Design review of a minibinder against the molybdopterin synthase catalytic subunit

The starting design was a 63-residue minibinder that laid a strand and a helix against the catalytic subunit of molybdopterin synthase from Gammaproteobacteria. All structures and outcomes described here were computed, with each design judged at its predicted interface, and none was measured.

Target sequence: MLLTKNIISIESDLLKYEKSKPHLLNSGAKSFFVGSLKEKSYFSDKKLIKMHLDIYPNMTELYLKKIKGIYKNKFELNDLFILHRYGDVKLGDILVLICAWSDTRKKAINGVEAALEDIKYNAPFWKKEYFEDGSCLWVEKNT

Starting binder sequence: MKVKAKFEFEGEEYTFVSIRNDESIEADIYQEDENGEKIELEDDKLLAIWEKGHDDFWDKVMQ

Predicted starting complex, target first:
Amino acid sequence: MLLTKNIISIESDLLKYEKSKPHLLNSGAKSFFVGSLKEKSYFSDKKLIKMHLDIYPNMTELYLKKIKGIYKNKFELNDLFILHRYGDVKLGDILVLICAWSDTRKKAINGVEAALEDIKYNAPFWKKEYFEDGSCLWVEKNT
Amino acid sequence: MKVKAKFEFEGEEYTFVSIRNDESIEADIYQEDENGEKIELEDDKLLAIWEKGHDDFWDKVMQ
């Protein structure tokens, strides 16, 4: 599972995944990133309270699957987990959860960073920001 | 807002369509046959087109 409309939980989504694959518990290193929706917007001085994300059906999932394979191989990872939320996301909710397992800390950290940067610039998400005063806007591609 | 635009990829013509309103964005990429009927793309072709053109498609959606 690479995409979900459901609330993402580190325990139920990441730790449960790791437990189901015992060989990952023998990795020397694990690194993960949690991206969450915050009040500050790059597109307005108003306080952000909600974000809506649309995807390109099938394309967004295919893209995430491809980069998972690319960066797993490039950084010689034991595994690379990617879970991204779409639909309606409230303040404080997790937007993206990425985890890499590897023999060394450097491979795990760099693998997570590379995957995150690729998603930031290339993933087909359309984002609409909603503000505390009731206004909203579709935002430009990542800054 | 609706956008329909033709573009070339690897010597062939394709069509990009998007609909953006207050609640959602929808987008599609396809080819048309001689009768103007939609031809769906294979997954690998669609992904290759997106990887090359995603900035341009993004700009069309947000114009």

On the binder's third strand, I25 and I29 hydrogen-bonded to target D54 and Y56 through backbone contacts, while I25 and A27 rested on target W126. Binder R20 lay against target W138. Along the binder's helix, D43, L46 and L47 covered the target helix bearing M59, L62, Y63 and K66, and W50 sat among target Y56, M59, P124 and W126. Binder E51 and D55 formed salt bridges with target K66 and K141, and binder W58, V61 and M62 extended the interface over target W126 and W138. Each step mutated the best design so far, called the template, and was compared with it.

The first step, D43->V, lowered predicted affinity relative to the starting design. Binder D43, in the helix, had rested against target L62, and with valine no reliable pose was obtained. A hydrophobic residue might seem a natural partner for leucine, but valine's branched side chain is poorly suited to helices, which may have mattered more. The mutation was dropped.

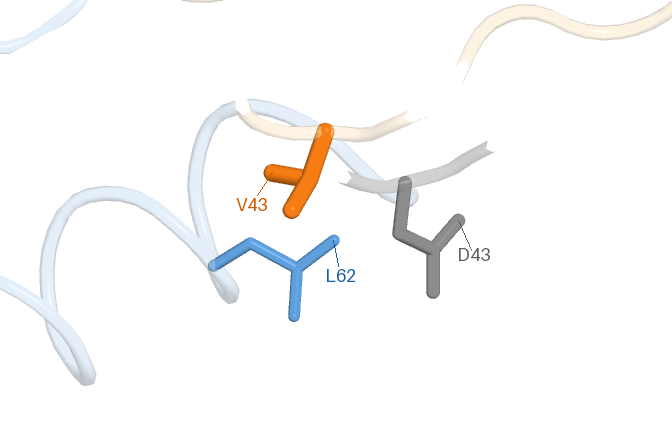
D43->V beside target L62, with the old side chain in gray, the new one in orange and target residues in blue. The close-ups each come from a single predicted structure, whose polar contacts are dashed; the description keeps to bonds found in a majority of the models.

When E23->P was introduced, binding was predicted to weaken. Binder E23 sat in a loop and only grazed target H52, D54, K128 and W138, yet the variant could not be placed with confidence. Proline restricts the backbone and removes its amide hydrogen, so the likely cost was to the shape of the loop. The template stayed as it was.

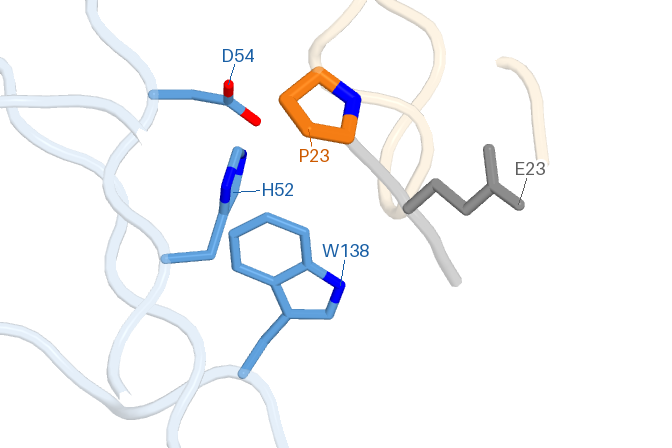
E23->P, laid onto the earlier design's pose, near target H52, D54 and W138.

For this binder, L46->H was computed to be binding-neutral. The leucine, in the helix, had lain against target M59. Histidine kept that contact and added packing and a hydrogen bond with target Y56, while binder R20 lost touch with target W138. The changes may have offset one another, and the mutation was not kept.

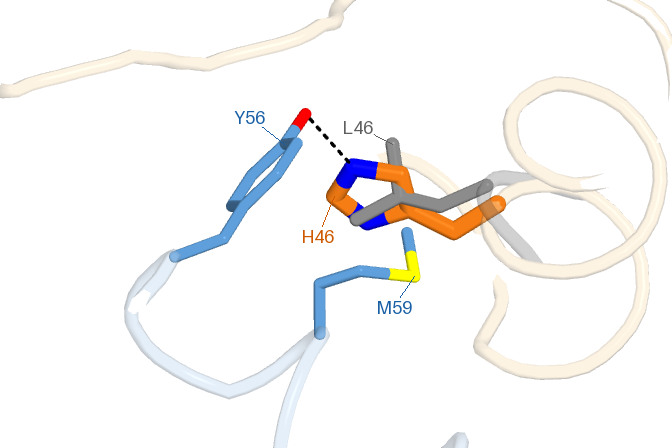
L46->H with target Y56 and M59.

The L46->M variant was expected to leave the binder about as able to bind as before. Methionine, a flexible hydrophobe of similar size, took over the contact with target M59. Binder E23 gained a backbone hydrogen bond to target H52 and binder A27 reached target Y56, but the binder lost R20's contact with target W138 and H54's hydrogen bond to target N122. Position 46 appeared to allow some variety in what covered the target methionine. Leucine stayed.

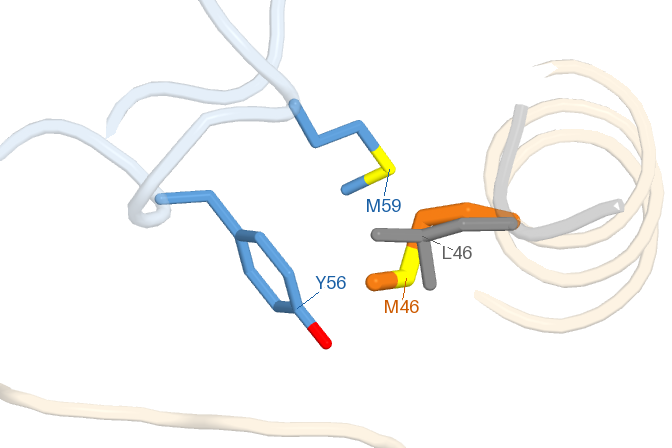
L46->M with target Y56 and M59.

The predicted outcome for D22->R, compared with the template, was a wash. This binder loop residue made a backbone hydrogen bond to target K128 both before and after. A contact made through the backbone can survive even a reversal of charge, which probably explains the indifference. The mutation was not carried forward.

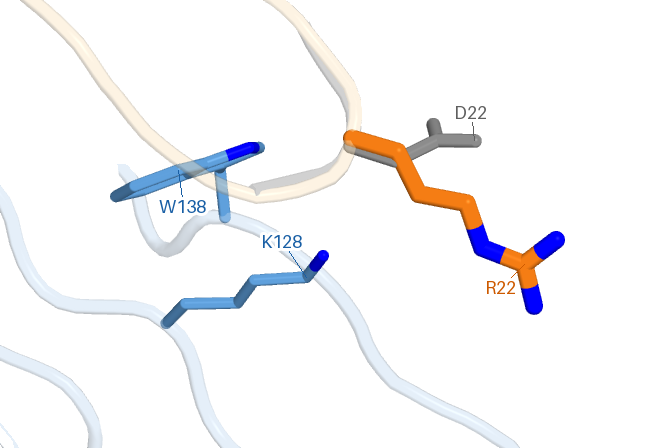
D22->R with target K128 and W138.

Set against the template, E51->M came out better in predicted binding. The mutation gave up the binder helix's salt bridge to target K66, and the methionine settled against target Y63 and N122 instead. An exposed salt bridge often contributes little because water competes for both charges, so covering the tyrosine ring was plausibly worth more. This variant became the template.

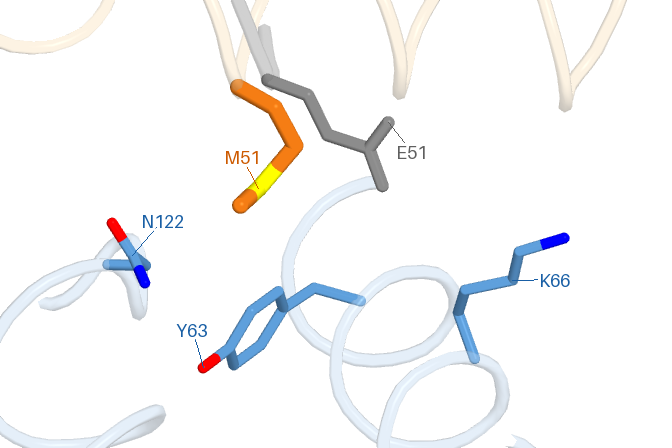
E51->M with target Y63, K66 and N122.

With that design as the baseline, L47->K sharply lowered predicted affinity. Binder L47 had nestled among L62, Y63 and K66 on the target helix, and the lysine variant had no dependable pose. Putting a positive charge into a largely nonpolar patch, next to a target lysine, was the probable cause. Leucine was retained.

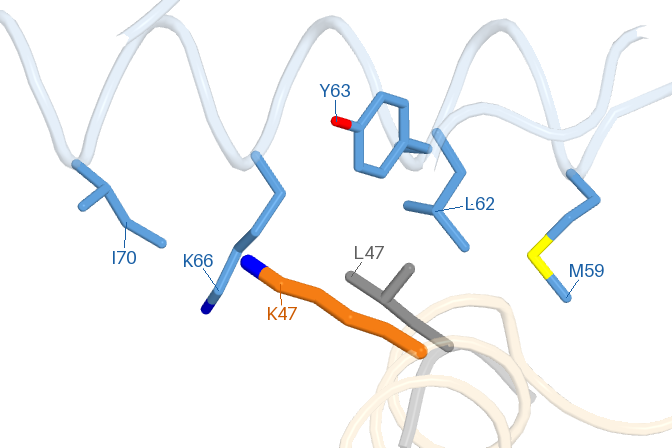
L47->K, laid onto the earlier design's pose, with target M59, L62, Y63, K66 and I70.

Once W58->H was introduced, binding was predicted to improve. In the template, this tryptophan of the binder helix had leaned on target F125, W126 and K141. Histidine gave up that packing and hydrogen-bonded to the backbone of target E140. A smaller, more polar ring may have fitted this edge of the site more easily, although the contacts alone did not settle why. The mutation joined E51->M in the template.

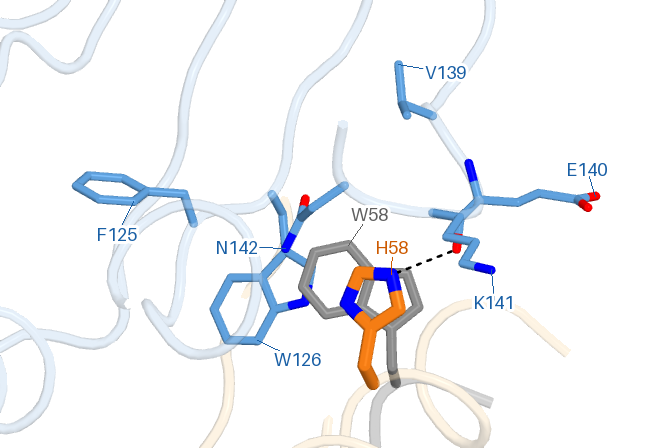
W58->H with target F125, W126 and V139 through N142.

The combination N21->L/D22->E/D55->L was computed to hinder binding. Binder loop positions 21 and 22 kept their backbone hydrogen bonds to target W138 and K128. In the helix, D55 had by then only brushed target Y121, and leucine found no lasting partner, while binder H58 gained packing on target E140. These contacts did not explain the loss, nor could it be assigned to one mutation. The set was discarded.

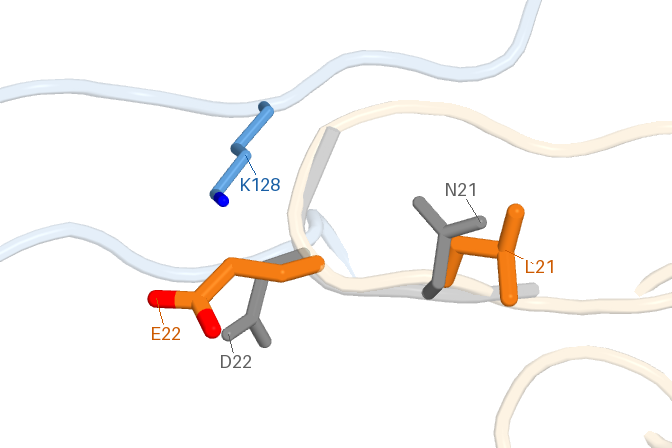
D22->E and N21->L with target K128.

The A27->S variant was expected to leave the binder less able to bind. On the binder's third strand, alanine had touched target W126. Serine lay against target Y56 instead, and binder H58 picked up a contact with W126. The new hydroxyl made no hydrogen bond to the target, so in this setting it may have been sheltered from water without compensation. The template kept alanine.

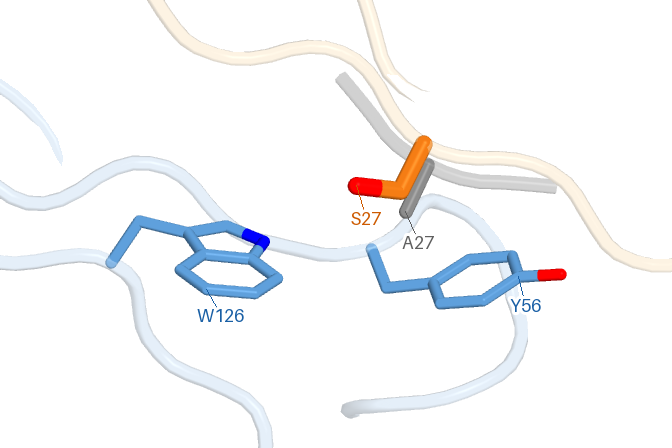
A27->S with target Y56 and W126.

The predicted outcome for E23->R/D28->Q/L46->Q was a large loss. Binder positions 23 and 28 remained at the fringe of the interface, the former near target H52, D54, K128 and W138 and the latter near target Y56. Binder Q46 still touched target M59 and added a hydrogen bond to target Y56, and binder L47 also reached M59. Nothing in these contacts accounted for so large a drop, and histidine at 46 had made a similar bond without a net penalty. None of the mutations was kept.

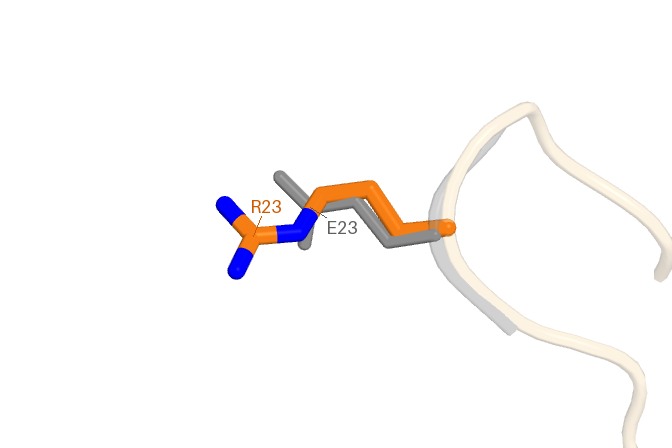
E23->R, with no target residue close enough to be drawn.

Against the template, A27->W/D28->S/L47->M came out worse in modelled binding. Binder W27 spread over target I55, Y56, P124 and W126, where alanine had touched only W126, and binder H58 also met that tryptophan. Binder S28 stayed marginal to target Y56, and M47 preserved leucine's contacts with target L62, Y63 and K66. The bulky indole may have crowded the interface, but it was not tested alone. The template was unchanged.

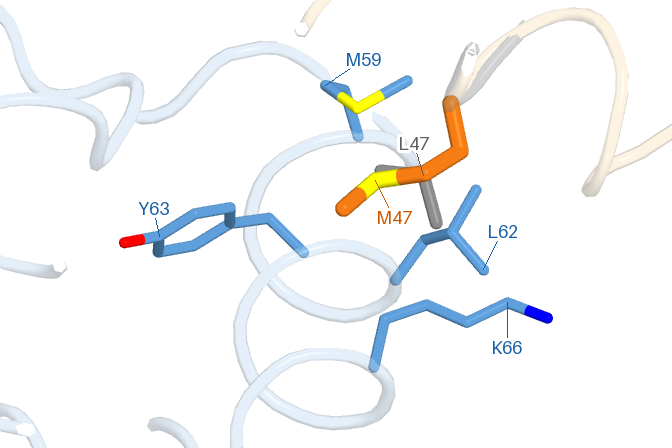
L47->M with target M59, L62, Y63 and K66.

From the same baseline, R20->S/D22->G/M51->K greatly lowered predicted affinity. In the template, binder R20 had rested on target W138, D22 had a backbone hydrogen bond to target K128, and M51 had covered target Y63. The variant gave no trustworthy pose. A shorter side chain at 20, a looser loop, or a lysine near target Y63 and K66 could each have contributed. All were set aside.

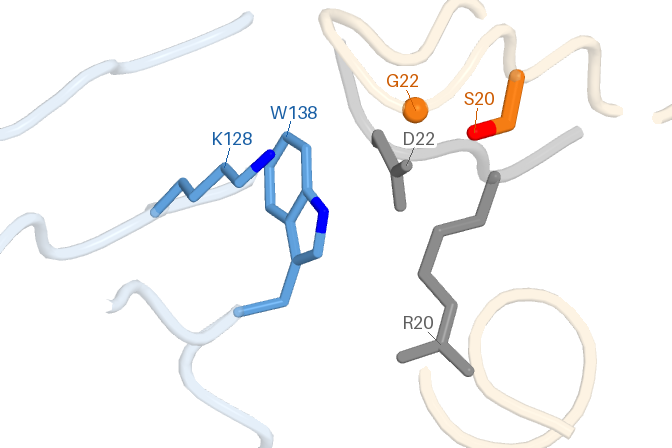
D22->G and R20->S with target K128 and W138.

When D22->V/L46->E/L47->Y was introduced, binding was predicted to weaken severely. No convincing pose remained to show what became of binder D22's bond to target K128 or the two leucines' contacts with target M59, L62, Y63 and K66. A charge beside the methionine and a bulky ring at 47 were both plausible liabilities, though their effects could not be separated from that of the valine. The set was dropped.

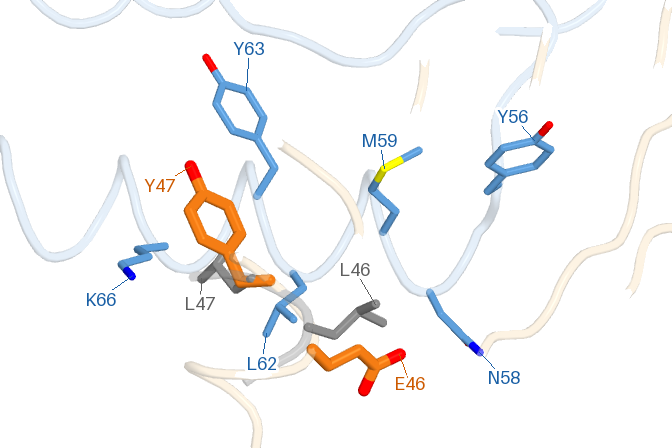
L47->Y and L46->E with target Y56, N58, M59, L62, Y63 and K66.

For this binder, E23->N/W50->F/H54->K was computed to help binding greatly. In the binder helix, F50 kept tryptophan's packing on target Y56, M59 and P124 but lost its hydrogen bond to the backbone of target N122. Binder position 54 also left N122, and the lysine lay across target P124 and W126, where its long aliphatic stem could cover the rings. Binder N23, in the loop, met target K5.

The pose shifted as well. Binder residues 20 to 22 lost their contacts with target W138 and K128, while binder I25 and A27 moved onto target Y56 and A27 gained a backbone hydrogen bond to target N58. The gain may have come from this reseating as a whole, and no single mutation could be credited. All three entered the template.

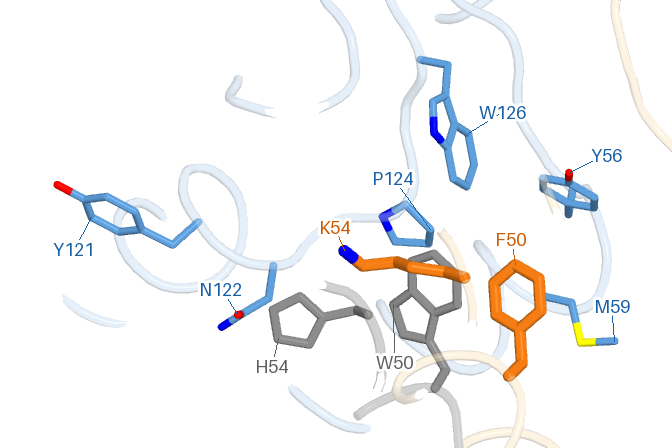
W50->F and H54->K with target Y56, M59, Y121, N122, P124 and W126.

The N21->Q/S24->Y/A27->S variant was expected to leave the binder better able to bind. Binder position 21 had no stable target contact either way. In the same loop, Y24 kept serine's contact with target P57 and added target Y86. Binder S27 retained the packing on target Y56 and the backbone bond to target N58, and made a further hydrogen bond to N58. Binder N23 also reached target Y86 and G87, and binder I29 reached target M59. Serine at 27 had been unfavorable alone in the earlier pose, and having a polar partner now may have made it acceptable, although its own share was not isolated. The set was kept.

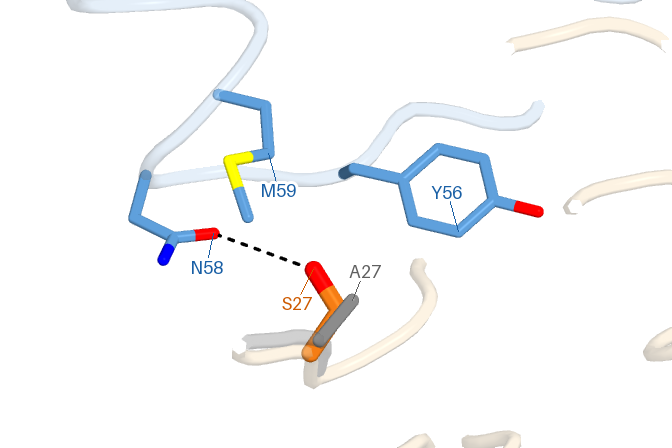
A27->S with target Y56, N58 and M59.

That variant was the best overall, with a confidently modelled interface and far better predicted binding than the start. It carried N21->Q/E23->N/S24->Y/A27->S/W50->F/E51->M/H54->K/W58->H.

Final binder sequence: MKVKAKFEFEGEEYTFVSIRQDNYIESDIYQEDENGEKIELEDDKLLAIFMKGKDDFHDKVMQ

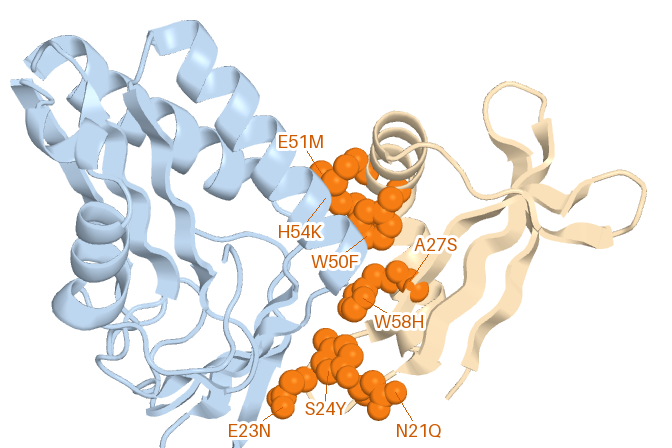
The whole final complex, with the target in pale blue, the binder in pale orange and the side chains that differ from the start as orange spheres.

The predictions favored a binder helix that covered the target's nonpolar and aromatic surface. That meant leucine at binder 47 against target L62, Y63 and K66, leucine or a comparable uncharged residue at 46 over target M59, and methionine in preference to glutamate at 51 against target Y63. The best design also placed F50 among target Y56, M59 and P124 and K54 across target P124 and W126, a pair tested only together with N23. Histidine was preferred to tryptophan at binder 58, and ended up against target D54, Y56 and W126, hydrogen-bonded to the tyrosine.

On the strand side, the favored arrangement paired the backbone of binder I25 with target I55 and put a small residue at 27, with serine appearing useful only where it could bond to target N58. Binder Y24 covered target P57 and Y86, and binder R20 formed a salt bridge with target D54. The predictions argued against lysine at binder 47, valine at 43 and proline at 23, and less directly against glutamate at 46, lysine at 51 and tryptophan at 27. Extra contacts alone did not ensure a predicted gain, and a mutation rejected in one pose could still belong in a better design once the pose had changed.